Student: The target is a META domain-containing protein from Alphaproteobacteria: MRLLLLIPALAILGYCKDETVTGHGGADVIWRLAAIDNVPFTADASLWFPEEGVIAGAAPCNRFTARQAAPYPWFHAEAITVGDAACPQLEAEAQFLGTLADMTLVEVIGPVMILSTETGREMVFQAGK

The starting nanobody, numbered sequentially along its chain, is: QVQLQESGGGLVQAGGSLRLSCAASGSKFITYIMDWDRQAPGKQRELVATIEPTGNTNYADSVKGRFTISRDNAKNTVYLQMNSLKPEDTAVYYCNAERLLAGGESVNYWGQGTQVTVSS

Predicted structure:
């Protein structure tokens, strides 16, 4: 393995592949929720992937975090931890987080990210500013 | 593994203005929560202003209406515009980058601080 002796392994593209959505176009974008099941979502909800295995976001009333270790194109928001602030959009927050917890598939297509289930549920996110 | 460098501090007369800058090195700046904190001699460090990845801002009551936090994601830089400065604003101002983890925990990266002194 001459390359390991003469060229730093860093030049070969890092040490581990990120198999999650974070390594497949999800990173470095703030994803704004546009619609659930083709119905526009009017409250503010966003999420992003701060590192491999992690979801962070702003639900309508609270920040939240979750674990996401499924390999692309699979998706699973596990162990959702959310604040307990009350605000007028708590019903929308419950819809957002509850739907997110059910998603099992992800696809990133340029500025669009689509979460879905095998039963046809769908969340459409758009890259934010 | 983020390094933060503050600048723009100095001595200013009451009623004056300063603009602090915080340059961040490293990737994923857009996903960080960015804060300005301050610490006066003999006081506990206090949060002054926050800007979230979404662009939402929050301010301490003592600075609301006088200070403005902003970020430029293309330059990996956060700013604090400080207007109508008072002697009570005298402190070392620190930049902080907060990276959220699963389970609601976070990693915080701090700059070295920049001194702001407001004379009467």
């Amino acid at each position: 393995m001459r390359l390991l002796l003469l060229i730093p392994a860093l030049a070969i593209l890092g040490y581990c592949k990120d198999e999650t959505v974070t390594g497949h176009g999800g990173a470095d974008v703030i994803w704004r929720l546009a619609a659930i099941d083709n119905v526009p979502f009017t409250a503010d909800a966003s999420l992003w992937f701060p590192e491999e295995g992690v979801i962070a976001g702003a639900a309508p009333c609270n920040r939240f975090t979750a674990r996401q270790a499924a390999p692309y194109p699979w998706f699973h928001a596990e162990a959702i931890t959310v604040g307990d602030a009350a605000c007028p959009q708590l019903e929308a927050e419950a819809q957002f987080l509850g739907t997110l917890a059910d998603m099992t598939l992800v696809e990133v297509i340029g500025p669009v990210m689509i979460l879905s289930t095998e039963t046809g549920r769908e969340m459409v996110f758009q890259a934010g500013k | 593994q983020v390094q933060l460098q503050e600048s723009g501090g100095g001595l200013v007369q009451a009623g004056g203005s300063l603009r602090l800058s915080c340059a961040a090195s490293g990737s994923k700046f857009i996903t960080y929560i960015m804060d300005w904190d301050r610490q006066a001699p003999g006081k506990q460090r206090e949060l002054v202003a926050t800007i979230e990845p979404t662009g939402n801002t929050n301010y301490a009551d003592s600075v609301k209406g006088r200070f403005t936090i902003s970020r430029d994601n293309a330059k990996n830089t956060v700013y604090l515009q400080m207007n109508s400065l008072k002697p009570e604003d005298t402190a070392v101002y620190y930049c902080n980058a907060e990276r959220l983890l699963a389970g609601g925990e976070s990693v915080n990266y701090w700059g070295q601080g920049t001194q702001v002194t407001v004379s009467s």

Tutor: All structures and binding effects here are computational predictions, not experimental measurements.

Student: What happens with I33D, P53->A and R99->Y together?

Tutor: Predicted binding is greatly reduced. In the starting design, I33 in CDR1 rests against target R63, P53 in CDR2 against target I30 and W48, and R99 in CDR3 forms a salt bridge with target E51. The mutant cannot be placed reliably, so no single edit can be blamed. The starting design remains the parent.

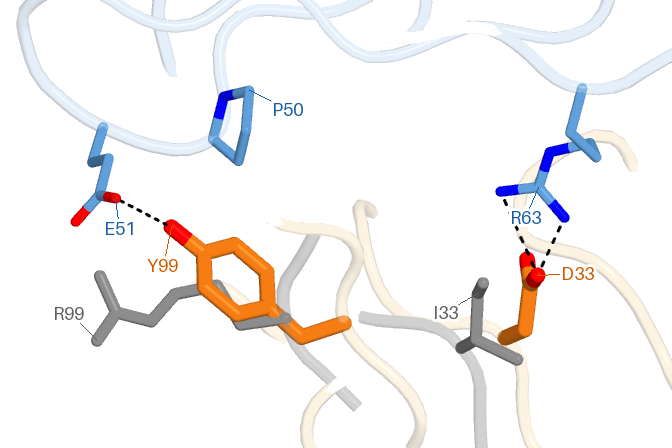
R99->Y and I33->D near target P50, E51 and R63, with old side chains gray, new ones orange and target residues blue. Dashes in these pictures mark polar contacts in a single prediction; the text goes by what most predictions agree on, which may be fewer bonds.

Student: And T50->E, in CDR2?

Tutor: Predicted binding is essentially unchanged, so the parent stays. Threonine only grazes target R63, while glutamate forms a salt bridge with it. Binder E52 already pairs with that arginine, so a second acid may add little.

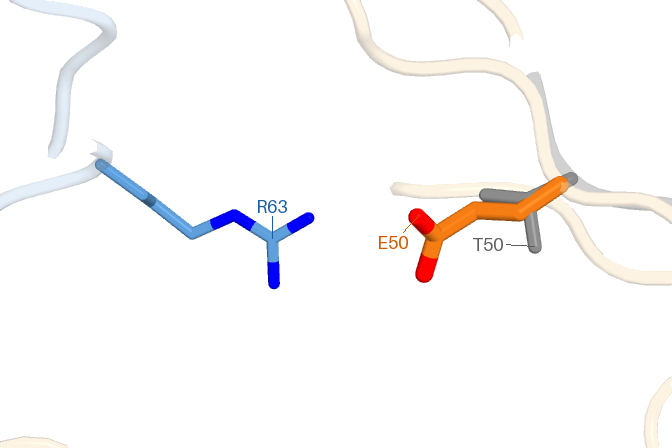
T50->E beside target R63.

Student: What about T31->F with N56->R?

Tutor: This mutant is more likely to bind, by the model, and becomes the parent. In CDR1, T31 touches target W48 and P50, with a backbone hydrogen bond to W48. Phenylalanine gives up that bond but spreads across target D28, I30, W48, F49 and P50, a largely nonpolar patch. In CDR2, N56 has no lasting contact, whereas arginine hydrogen-bonds to the backbone of target A59 and P60. Either edit, or both, could be responsible.

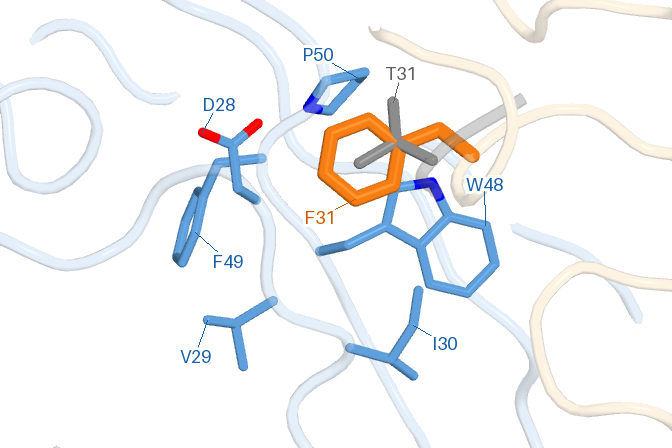
T31->F among target D28, I30, W48, F49 and P50.

Student: How does F31->L compare?

Tutor: It leaves predicted binding about level, and the parent keeps F31. Leucine touches only target D28 and W48, but restores the backbone hydrogen bond to W48, while binder P53 gains contact with target I30. These may offset the lost ring.

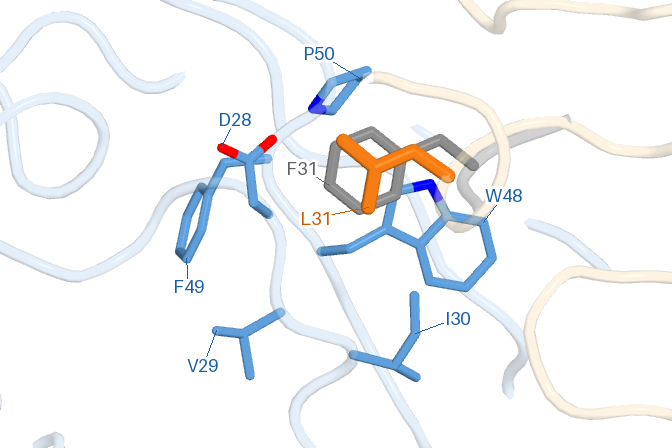
F31->L near target D28, I30 and W48.

Student: What does T54->D do?

Tutor: Predicted binding is improved, and this becomes the parent. This CDR2 threonine only brushes the target. Aspartate lies against target S46 and hydrogen-bonds to it, with a backbone hydrogen bond to target R32 too. Binder R56 also gains target D44 and A58, suggesting a better seated loop, although the bridge from R99 to target E51 goes.

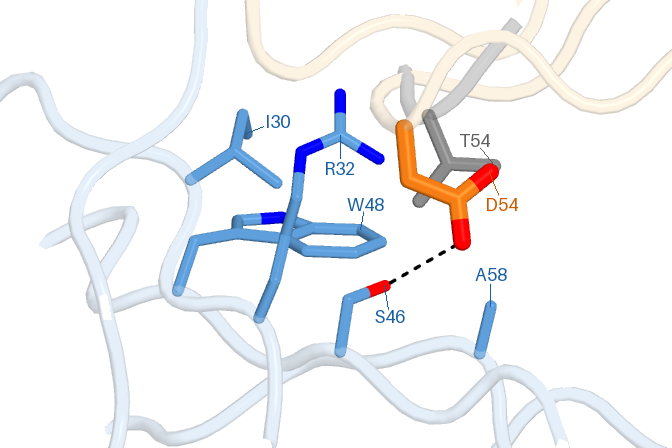
T54->D near target R32, S46 and W48.

Student: Suppose we combine I33->S and R56->N.

Tutor: The mutant is far less likely to bind, by the model, and is dropped. Serine trades isoleucine's packing against target R63 for a hydrogen bond. Asparagine loses arginine's whole hold on target D44 and A58 to P60, probably for lack of reach, though both edits may contribute.

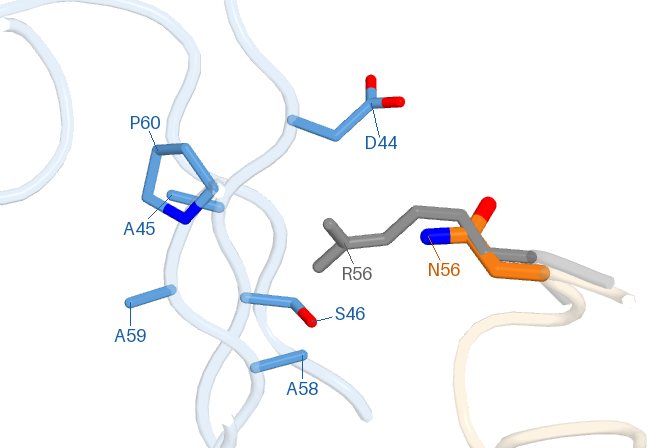
R56->N by target D44, A58, A59 and P60.

Student: And F31->L on the parent that carries D54?

Tutor: Here predicted binding is reduced, so F31 stays. Leucine again loses target I30, F49 and P50, now without the backbone hydrogen bond to W48 that may have compensated earlier. An edit's effect can depend on its parent.

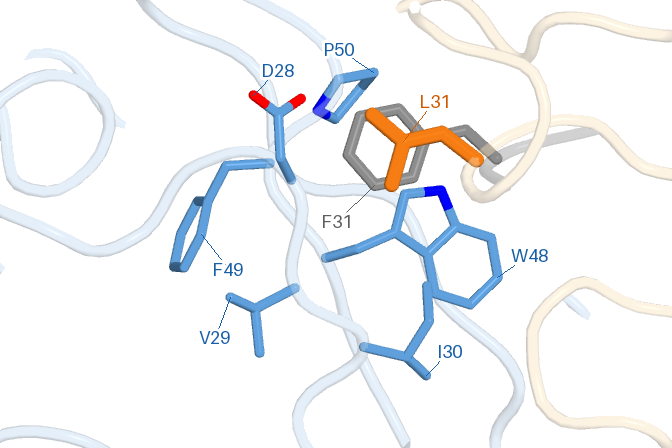
F31->L against target D28, W48 and F49.

Student: What about F31->V with R56->L?

Tutor: Predicted binding falls sharply, and the parent stands. No dependable binding arrangement emerges, so the explanation rests on chemistry: valine is much smaller than the ring covering the target's W48 patch, and leucine's side chain cannot replace arginine's hydrogen bonds.

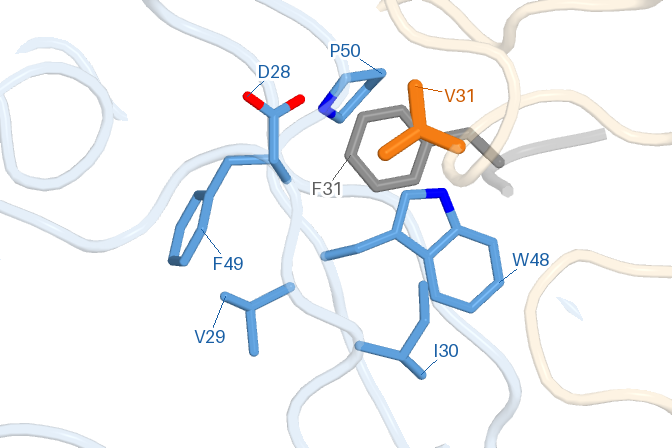
F31->V near target I30, W48, F49 and P50.

Student: How does D54->E fare?

Tutor: By the model, it is much less likely to bind, so D54 stays. Glutamate keeps the backbone bond to target R32 and touches S46 and A58, but the hydrogen bond to S46 disappears. Binder R56 also loses target D44. The charge is identical, so the extra length probably spoils the fit.

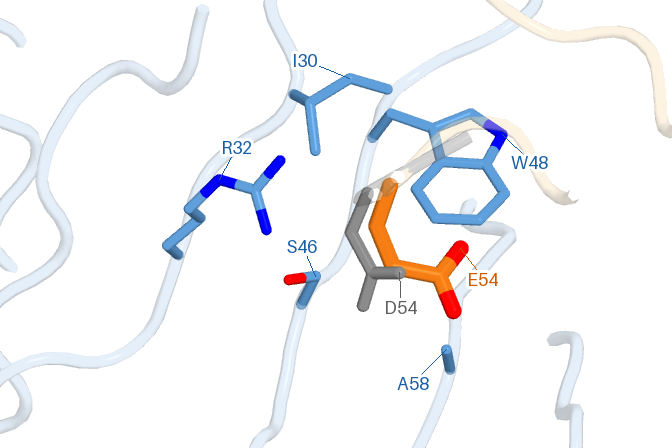
D54->E near target R32, S46 and A58.

Student: And I33->L alone?

Tutor: Predicted binding is reduced, and we keep I33. Both side chains lean on target R63, so the contacts do not explain the difference. Isoleucine's branching may simply fit better.

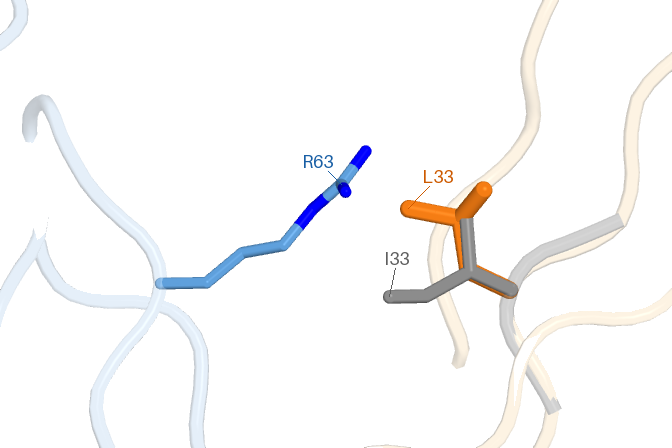
I33->L beside target R63.

Student: What comes of N58->T, R99->K and V107->D?

Tutor: Together they improve predicted binding, and all pass into the new parent. Position 58 in CDR2 and position 107 in CDR3 have no persistent target contact before or after, and lysine at 99 only skims target E51, as arginine does. The contacts neither explain the gain nor single out an edit.

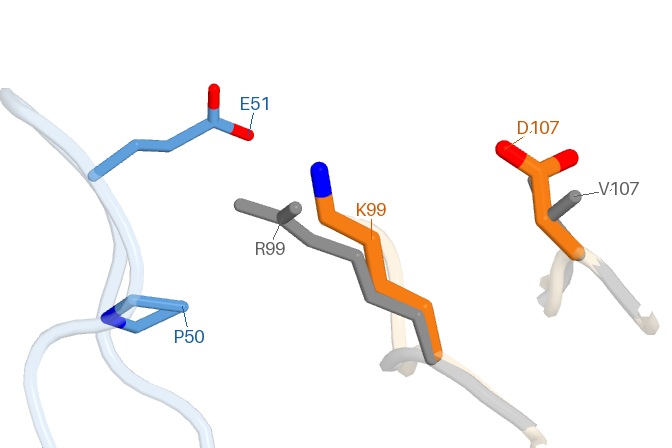
R99->K and V107->D, with target P50 and E51.

Student: What about P53->N?

Tutor: The model makes this mutant less likely to bind, so proline stays. Asparagine still meets target I30 and W48, but binder R56 stops packing against target A58. Proline's rigid, nonpolar ring may suit that surface and hold CDR2 in shape.

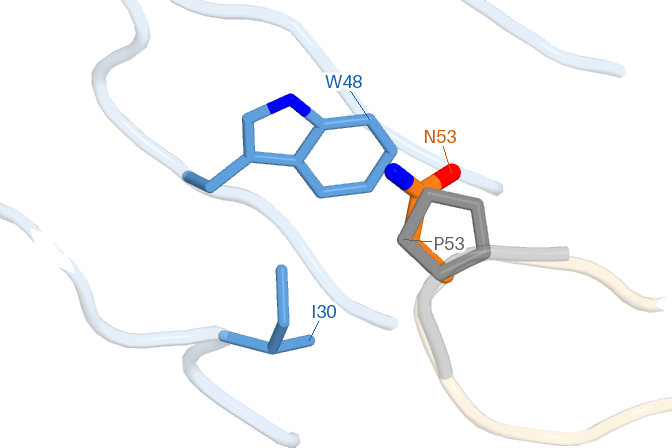
P53->N against target I30 and W48.

Student: And I33->E with R56->K?

Tutor: Predicted binding is heavily reduced, and neither is kept. Glutamate replaces packing with a salt bridge to target R63, but binder E52 loses its own. Lysine merely grazes target P60, where arginine bonds to the backbone of D44 and A58 to P60. That suggests positive charge alone is insufficient, though the edits are not separated.

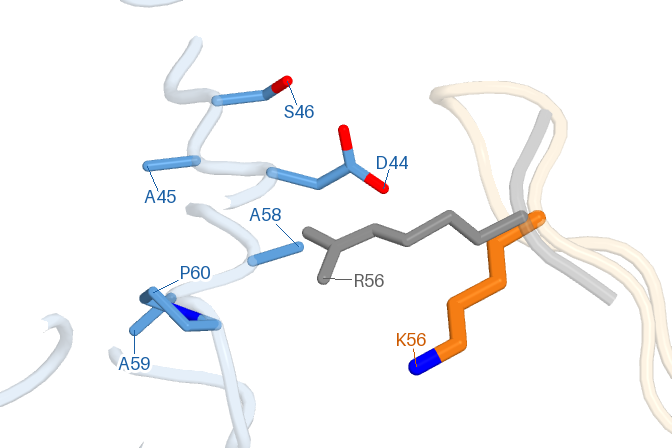
R56->K near target D44, A58, A59 and P60.

Student: How about I30->W, D54->N and G103->K?

Tutor: That combination is far less likely to bind, by the model, and is set aside. In CDR1, tryptophan presses on target D28 and I30, which isoleucine hardly reaches, but binder F31 loses target I30. N54 lacks aspartate's hydrogen bond to target S46, and K103 in CDR3 loses glycine's backbone bond to target T65. Any of these could matter.

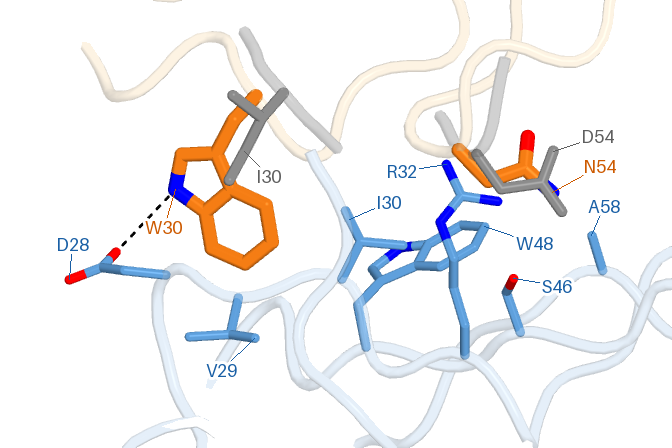
D54->N and I30->W near target D28, I30, R32 and S46.

Student: What does L100->P do in CDR3?

Tutor: It reduces predicted binding, so L100 remains. Leucine lies across target A56, R63 and T65, all on strands, while proline scarcely reaches T65. Lost nonpolar packing is the likely cost.

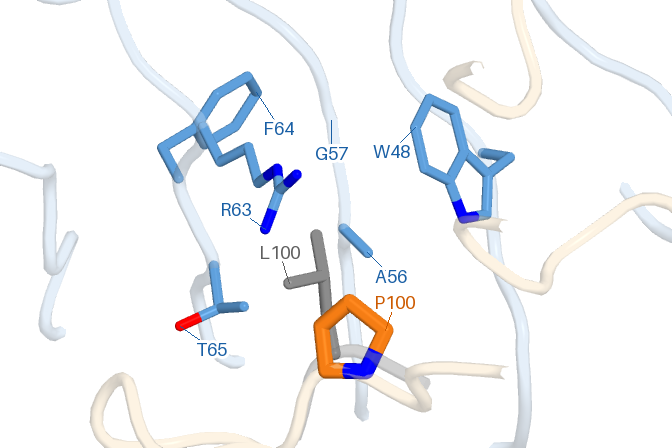
L100->P over target A56, R63 and T65.

Student: And I30->R with R56->N?

Tutor: There is a large drop in predicted binding, so the parent is retained. R30 turns a glancing contact with target D28 into packing and a hydrogen bond to its backbone. N56, however, again makes no stable contact, plausibly outweighing that gain, and binder F31 loses target F49.

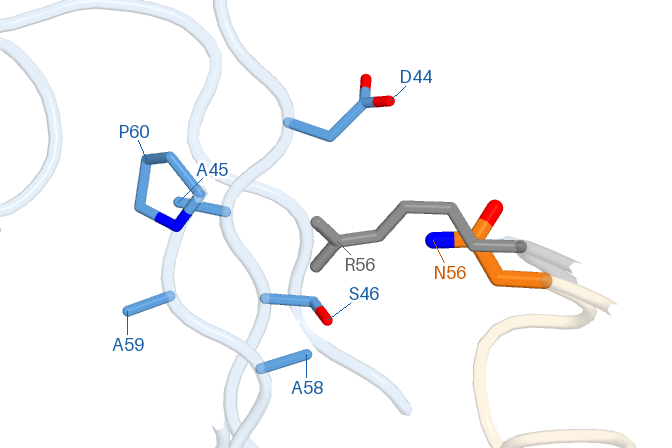
R56->N beside target D44, A58, A59 and P60.

Student: What about I30->G with D54->E?

Tutor: Predicted binding is greatly reduced, and the parent holds. Binder position 30 makes little contact with either side chain or glycine's lack of one. E54 again lacks the hydrogen bond to target S46, and binder R56 loses target D44. Since D54->E is so costly alone, it could account for this result.

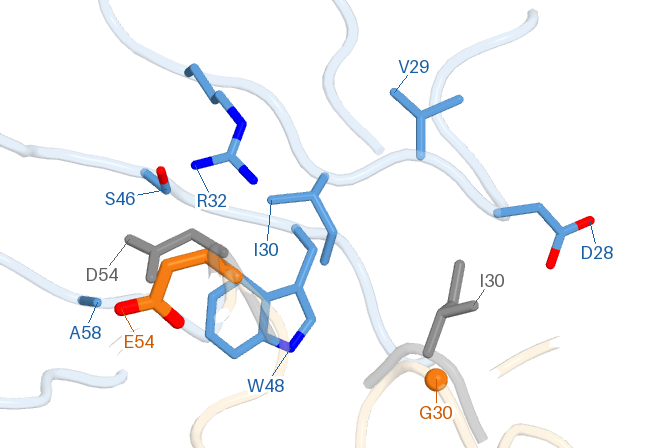
D54->E and I30->G near target I30, R32, S46 and A58.

Student: Which design comes out best overall?

Tutor: The one carrying T31->F, T54->D, N56->R, N58->T, R99->K and V107->D. By the model, it is far more likely to bind than the starting design, and its interface is predicted with confidence.

Its sequence is: QVQLQESGGGLVQAGGSLRLSCAASGSKFIFYIMDWDRQAPGKQRELVATIEPDGRTTYADSVKGRFTISRDNAKNTVYLQMNSLKPEDTAVYYCNAEKLLAGGESDNYWGQGTQVTVSS

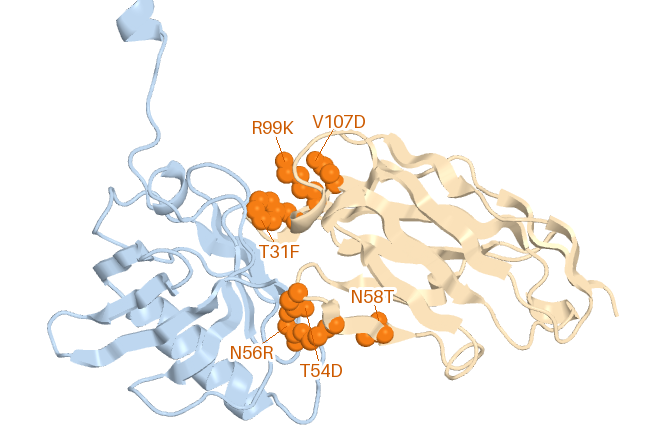
The final complex, with the target pale blue, the binder pale orange and side chains that differ from the start as orange spheres.

Student: So what does this target want from a binder?

Tutor: In CDR1, the predictions favor phenylalanine at 31, covering the target's patch around I30, W48, F49 and P50, and isoleucine at 33 against target R63. In CDR2, they favor proline at 53 against target I30 and W48, a short acid at 54 bonding to target S46, and arginine at 56 reaching the backbone of target D44 and A58 to P60.

In CDR3, they favor leucine at 100, with binder L101, G103 and G104 making backbone hydrogen bonds to target T65. Binder E52 and E98 pair with target R63, and K28 with target D28, although those positions are never varied.

The predictions argue against lengthening D54, shrinking F31, or replacing I33, P53 or L100 with the residues tried. Every mutant that gives up R56 also fares much worse, though always alongside another edit. Extra salt bridges to target R63 bring no predicted gain, so fit appears to matter more here than added charge.